Client: The site on my target, an SCP domain-containing protein from Planctomycetia, mixes a loop rich in leucine and proline with helices where oily and charged side chains sit together. How does a nanobody cover the oily parts while accommodating the charges?

The target is: MSPCALVSLLLPCTVLSLPTPADEDTQFYLRLTEMEIVRCTNEERIRYGLSPLKVDLQLVESARDHGSWMAGRQTLQHTSAMVGENIAMGQATAAEAVRDWMNSPGHRANILNGTYTRIGVAAYVAPNGTIYWCQQFLY

The starting nanobody is: QVQLVETGGGLVQPGGSLRLSCTASGFTLSKYTVTWYRQAPGKQRELVAVIFRYRGRTNYTDSVRGRFTISRDNTKNMVYLQMNSLKPEDTAVYYCNVYSSSSWGQGTQVTVSS

Computed backbone of the complex, before any changes:
């Protein structure tokens, strides 16, 4: 029962993939840019057969502290905290940052690590207009 | 078949108002967090407003705060974006989607021009 495969040769087939409903209370506390980092990251994990990460509000505060520090110092540097971490600077959107992380083997390994269950994220605009991106992971 | 369709776009003068509608068919929209995105010419799609499935909470990007209102009518299986005090920089194609869906509809064009 896959008329879309036959119809796609002759007629457009519109298919909307619905995510599973989830408890989204913690995402209410995210800025919209932070929500986009989480969405793009979990989209990649789902594509690779992994469970989506859950937003951890303490890890969000950790990512925010570090992201704001990087933007304020205009410095790209990992935190010393015991977390998995991907950082970036210069991308204009969350989707671009996650795409660049997925194209970098070390960053990709963090996003696709099956032992992580939690994520915290942040993005900050530096005085020179550069956006600093941060995601942190825990078990 | 599961679909989301955007309607209500148009041409409006600066300072005017429009109400966009997002109509779901084939599924119950109230089970999902619903987002509005927009894409201006030459720019990437940006998240503008969200209405969470839980308790009807909402959030907005800073550039539309106080001017746009997202709301939900579960009896009609619809979500709306009321856009007031429109500015030329609001000109874009507007898309609704279920949060975390990778499938996008055709969108509805909003043009703010004097």

Consultant: We can compare each step with the reference, the best design so far. All structures and outcomes here are computed, not measured. Numbering runs sequentially along each chain, without an antibody scheme.

Client: Tyr99, in the binder's CDR3, lies against target Gln27, Met35 and Arg39, hydrogen bonding to Gln27 and the Met35 backbone. Does binding rise after mutating tyrosine 99 to asparagine?

Consultant: No, it is predicted to fall sharply, and no reliable pose emerges. Asparagine can hydrogen bond, but probably lacks the reach and surface to span those residues.

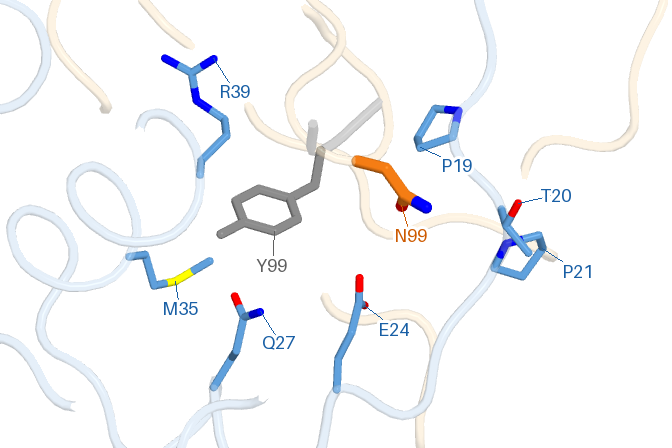
Tyrosine 99 to asparagine, overlaid on the reference pose near Gln27, Met35 and Arg39, with the old side chain gray, the new one orange and target residues blue. In every panel, a dashed line is a polar contact in that particular model; the text goes by what most predictions agree on, which may be fewer bonds.

Client: Tyr32, in CDR1, rests on target Leu18. Would tyrosine 32 to arginine make the binder worse or better?

Consultant: Much worse, by prediction, with no dependable placement on the target. A flexible, charged side chain is probably a poor substitute for a ring against this nonpolar stretch of loop.

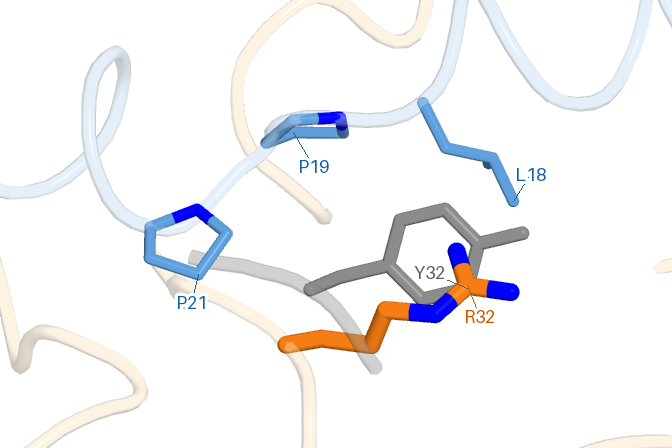
Tyrosine 32 to arginine, with target Leu18, Pro19 and Pro21.

Client: Phe52, in CDR2, contacts target Gln27, Phe28 and Met35. Is phenylalanine 52 to lysine likely to harm binding?

Consultant: Yes, severe harm is predicted, and the binding mode becomes uncertain. Lysine presumably sacrifices the ring's packing and brings a charge into a largely oily patch.

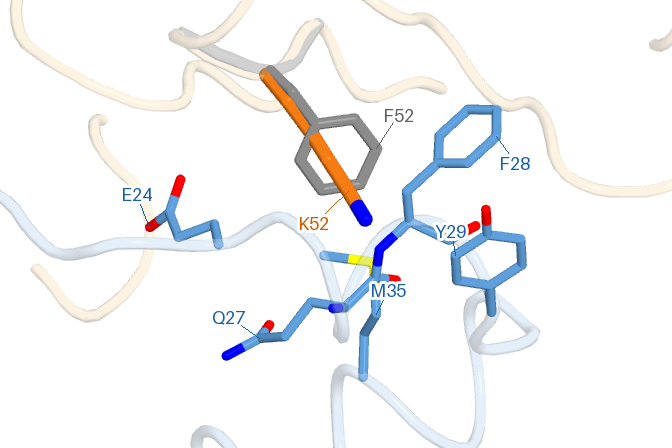
Phenylalanine 52 to lysine, overlaid on the reference pose near target Gln27, Phe28 and Met35.

Client: Now tyrosine 99 to aspartate with serine 102 to lysine, both in CDR3. The tyrosine spans target Gln27, Met35 and Arg39, while the serine grazes Glu43. What is the net effect?

Consultant: A predicted loss in binding. The pose shifts, and neither new residue holds a consistent target contact, despite the opposite charges on Arg39 and Glu43. Binder Thr33 also loses its hydrogen bond to target Glu24, although new contacts form elsewhere. The two mutations' effects cannot be separated.

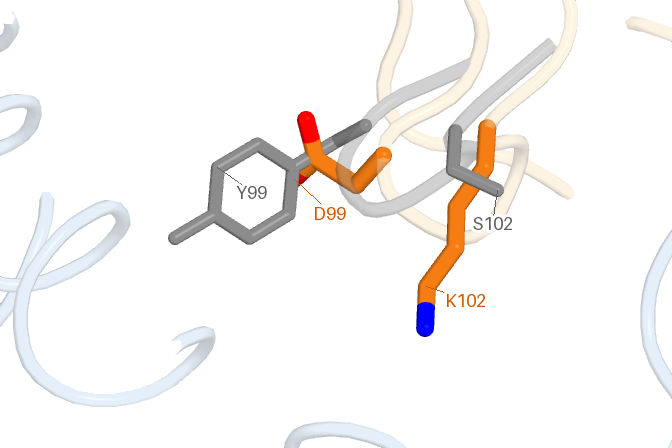
Tyrosine 99 to aspartate and serine 102 to lysine, with the old binder laid onto the new pose and no target residue near enough to draw.

Client: Take phenylalanine 52 to tryptophan, at the ring touching target Gln27, Phe28 and Met35. Would that variant lose grip?

Consultant: Yes, its predicted grip loosens. Tryptophan reaches the same partners, while binder Asn59 loses a hydrogen bond to the target's Leu30 backbone. The larger ring may fit less comfortably, though the contacts alone do not settle why.

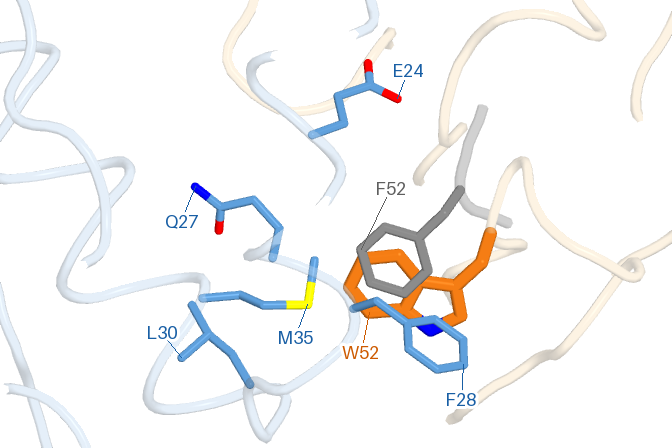
Phenylalanine 52 to tryptophan, with target Gln27, Phe28, Leu30 and Met35.

Client: Ser102 only brushes target Glu43. Is the serine 102 to isoleucine variant worse than the reference?

Consultant: No, it is predicted to bind better, and becomes the reference. Isoleucine lies against Glu43, plausibly using the carbon portion of that side chain, and binder Tyr32 gains contact with target Pro19. The Asn59 hydrogen bond disappears here too, so its loss need not be decisive.

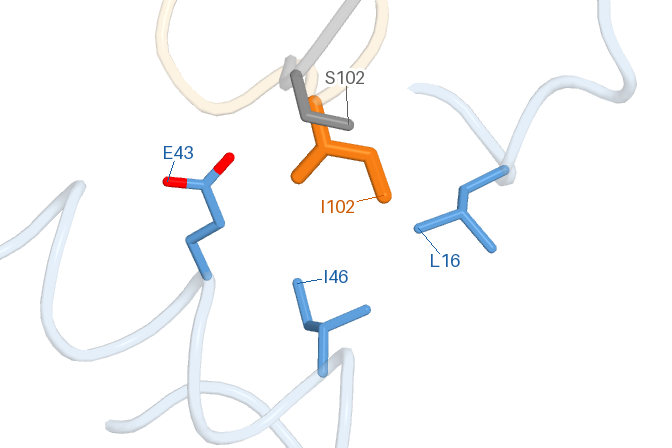
Serine 102 to isoleucine, with target Leu16, Glu43 and Ile46.

Client: Tyr99 still covers target Gln27, Met35 and Arg39, and Ile102 meets Glu43. Does binding rise after tyrosine 99 to glutamate with isoleucine 102 to arginine?

Consultant: No, predicted binding stays about level, so the reference stands. In a shifted pose, Arg102 forms a salt bridge with target Glu43 and Glu99 touches Pro19. The binder's CDR2 gains contacts on the target loop while CDR1 loses some. These changes may offset each other, so we cannot conclude that glutamate alone would be tolerated.

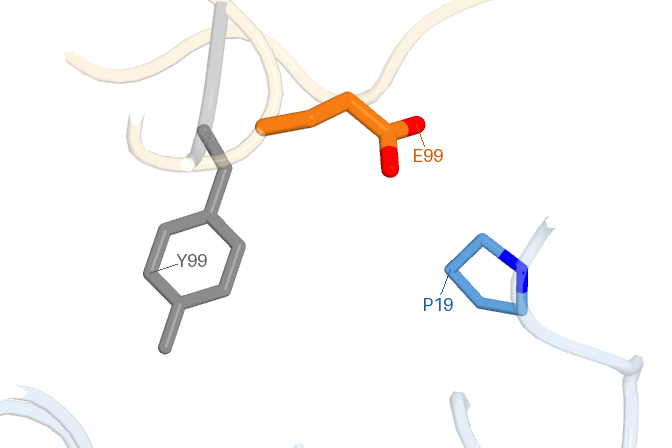
Tyrosine 99 to glutamate, with the old binder laid onto the new pose near target Pro19.

Client: Arg53, in CDR2, touches target Pro21, hydrogen bonds to its backbone and pairs with Asp25. Would arginine 53 to alanine be worse or better, combined with tyrosine 99 to arginine at the ring spanning Gln27, Met35 and Arg39?

Consultant: Far worse in the prediction, which yields no trustworthy pose. Alanine cannot make the salt bridge, and Arg99 might repel target Arg39. Either or both could be responsible.

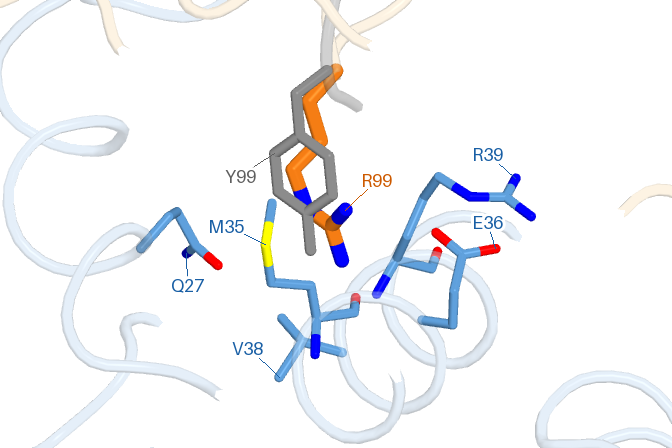
Tyrosine 99 to arginine, overlaid on the reference pose near target Gln27, Met35 and Arg39.

Client: In CDR3, Ser100 rests on target Pro19, and Ser103 skims Thr14 and Val15. Is serine 100 to glycine with serine 103 to glycine likely to be harmful?

Consultant: No, it is predicted to help, and both glycines enter the reference. They hardly touch the target, but backbone hydrogen bonds appear from binder Val2 to target Leu16 and from binder Ile102 to target Ser17. Binder Arg53 lets go of Pro21. Smaller, more flexible residues may let the backbones approach each other, though neither glycine can be credited alone.

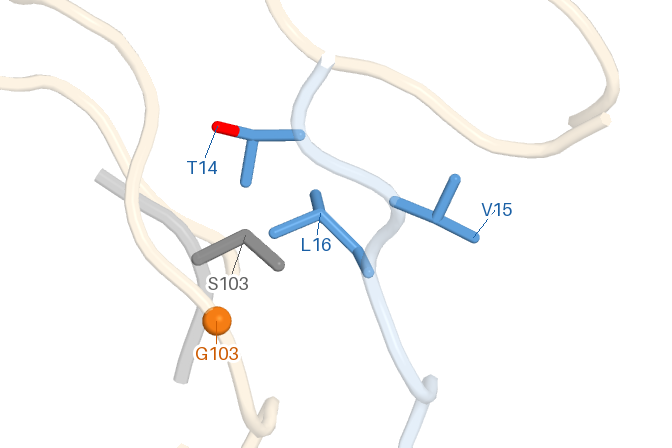
Serine 103 to glycine, with target Thr14, Val15 and Leu16.

Client: Gly100 has only glancing contact with target Pro19 and Arg39. What is the net effect of glycine 100 to phenylalanine?

Consultant: A large predicted loss. The ring reaches target Pro19, Gln27, Val38, Arg39 and Asn42, but binder Gln1 leaves Val15 and binder Thr33 loses a hydrogen bond to Gln27. Bulk here probably wedges the surfaces out of alignment, so extra contacts need not mean a better fit.

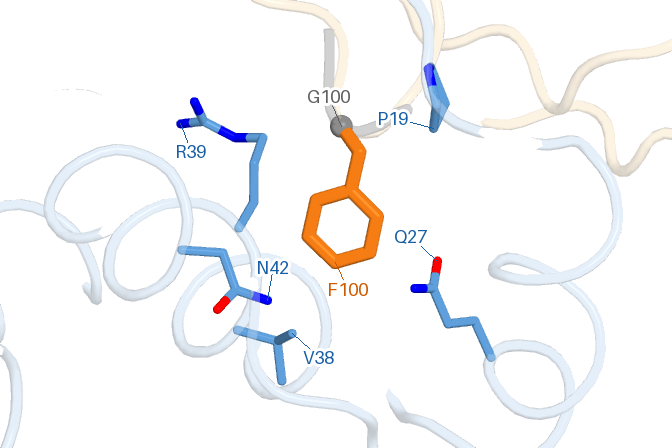
Glycine 100 to phenylalanine, with target Pro19, Gln27, Val38, Arg39 and Asn42.

Client: Tyr32 now lies across target Leu18, Pro19 and Pro21. Would tyrosine 32 to phenylalanine cost the binder grip?

Consultant: No, its modelled grip stays about the same, and the reference keeps tyrosine. Phenylalanine retains those partners, with some contacts traded elsewhere. Alongside the arginine result, this suggests the ring matters more than its hydroxyl.

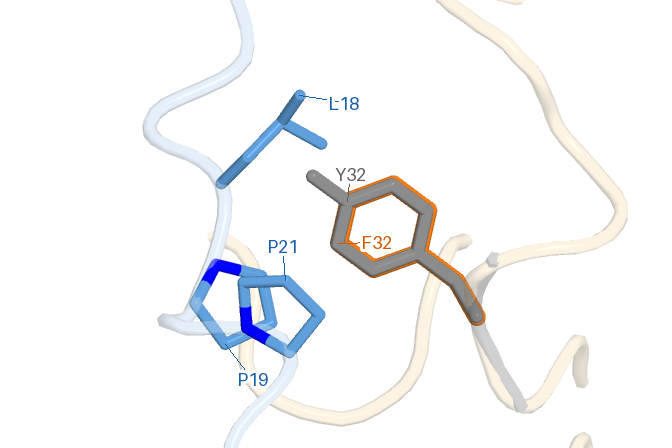
Tyrosine 32 to phenylalanine, with target Leu18, Pro19 and Pro21.

Client: Phe52 currently touches target Glu24, Gln27, Phe28 and Met35. Is the phenylalanine 52 to glutamine variant worse than the reference?

Consultant: Yes, it is predicted to be worse. Of those partners, glutamine keeps only Phe28. With lysine and tryptophan also falling short, the patch seems to prefer a nonpolar ring of phenylalanine's size.

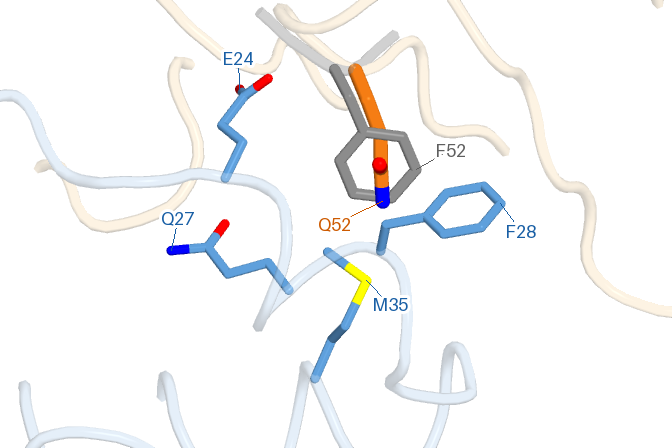
Phenylalanine 52 to glutamine, with target Glu24, Gln27, Phe28 and Met35.

Client: Arg53 now lies against target Glu24 and bonds to it through its own backbone, while Tyr99 keeps Gln27, Met35 and Arg39. Does binding rise after arginine 53 to glycine with tyrosine 99 to isoleucine?

Consultant: No, predicted binding drops steeply, leaving no convincing pose. Glycine removes the side chain beside Glu24, and isoleucine cannot reproduce tyrosine's hydrogen bond to the Met35 backbone. How much each contributes is unresolved.

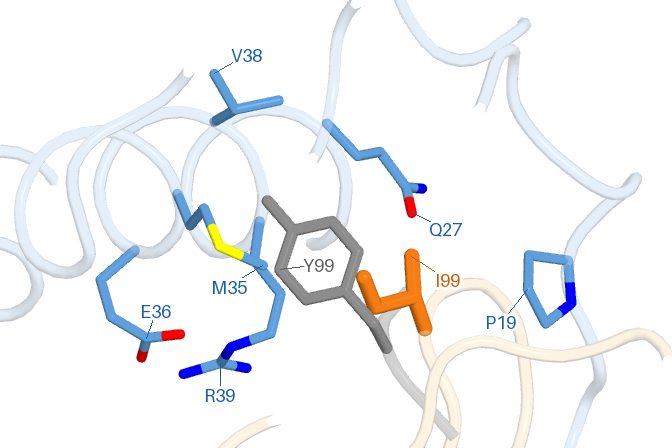
Tyrosine 99 to isoleucine, overlaid on the reference pose near target Gln27, Met35 and Arg39.

Client: Tyr32 covers target Leu18, Pro19 and Pro21, and CDR3's Ser101 lightly touches the loop from Leu16 to Pro19. Would tyrosine 32 to phenylalanine with serine 101 to glutamate be worse or better?

Consultant: Much worse, as predicted, with no secure placement. Because the phenylalanine alone is about neutral, the glutamate is the likely cause. A longer, charged side chain may not fit against that mostly nonpolar loop.

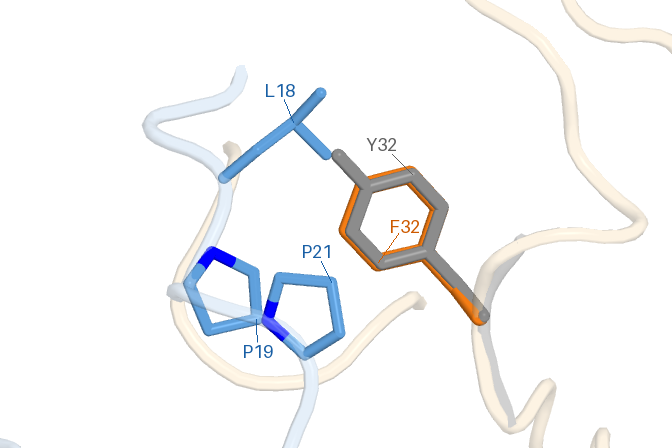
Tyrosine 32 to phenylalanine, overlaid on the reference pose near target Leu18, Pro19 and Pro21.

Client: Is arginine 53 to aspartate, at the residue lying against target Glu24, likely to harm binding?

Consultant: Yes, heavy harm is expected, and the pose is no longer reliable. Aspartate probably faces repulsion from target Glu24 and Asp25. Losing arginine's length and charge may also matter, which would fit the paired mutations to alanine and glycine.

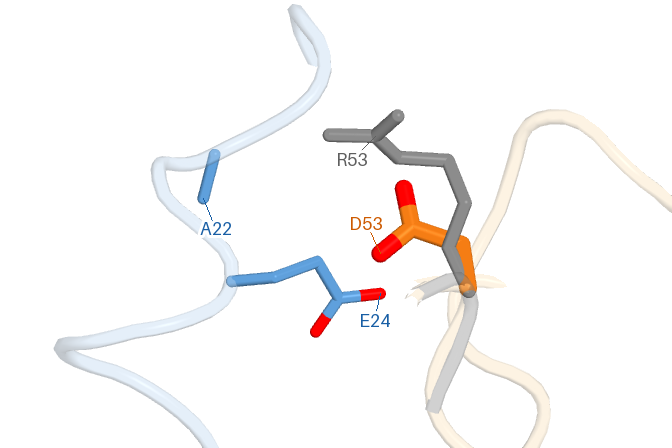
Arginine 53 to aspartate, overlaid on the reference pose near target Ala22 and Glu24.

Client: Thr33, in CDR1, hydrogen bonds to target Glu24 and Gln27. What is the net effect of threonine 33 to isoleucine?

Consultant: A predicted gain, making this the reference. Isoleucine gives up those bonds and packs against Gln27, while binder Arg53 gains a hydrogen bond to the target's Ala22 backbone. A similarly branched, nonpolar side chain may fill this space better, and the lost bonds may have offered little over bonds to water.

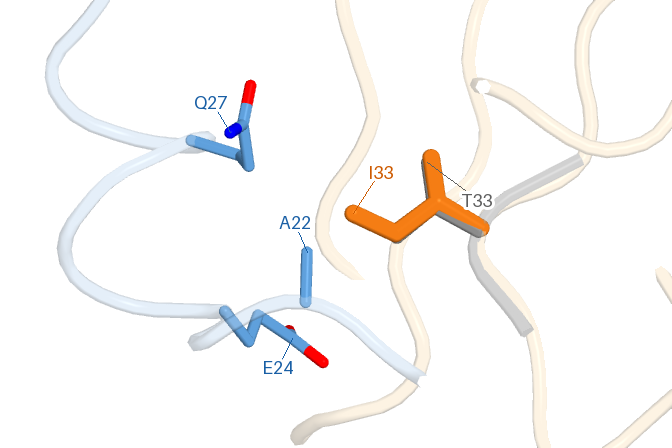
Threonine 33 to isoleucine, with target Ala22, Glu24 and Gln27.

Client: Which design comes out best overall?

Consultant: That one, carrying Ile33, Gly100, Ile102 and Gly103. It is predicted to bind far better than the start, with a confidently modelled interface.

Its sequence is: QVQLVETGGGLVQPGGSLRLSCTASGFTLSKYIVTWYRQAPGKQRELVAVIFRYRGRTNYTDSVRGRFTISRDNTKNMVYLQMNSLKPEDTAVYYCNVYGSIGWGQGTQVTVSS

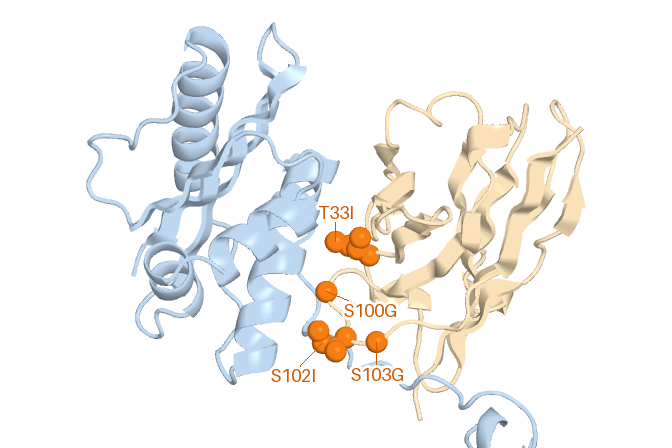
The final complex, with the target pale blue, the binder pale orange and side chains that differ from the start as orange spheres.

Client: What does this target want from a binder?

Consultant: The predictions favor a ring at binder position 32 over target Leu18, Pro19 and Pro21, and phenylalanine at 52 against Gln27 and Phe28. They favor tyrosine at 99 across Gln27, Met35 and Arg39, although a paired replacement holds level in a shifted pose. Arginine suits 53 beside target Glu24, and isoleucine suits 33 and 102, against Gln27 and Glu43 respectively. Glycines at 100 and 103, taken together, seem to help backbone pairing with the target loop.

The modelled interface also uses binder Tyr37 against target Glu36 and Arg39, and binder Leu47 and Val50 against Leu32, though no step probes them. The predictions argue against arginine at 32, polar or larger side chains at 52, asparagine at 99, bulk at 100, and an acid at 53 or, probably, 101.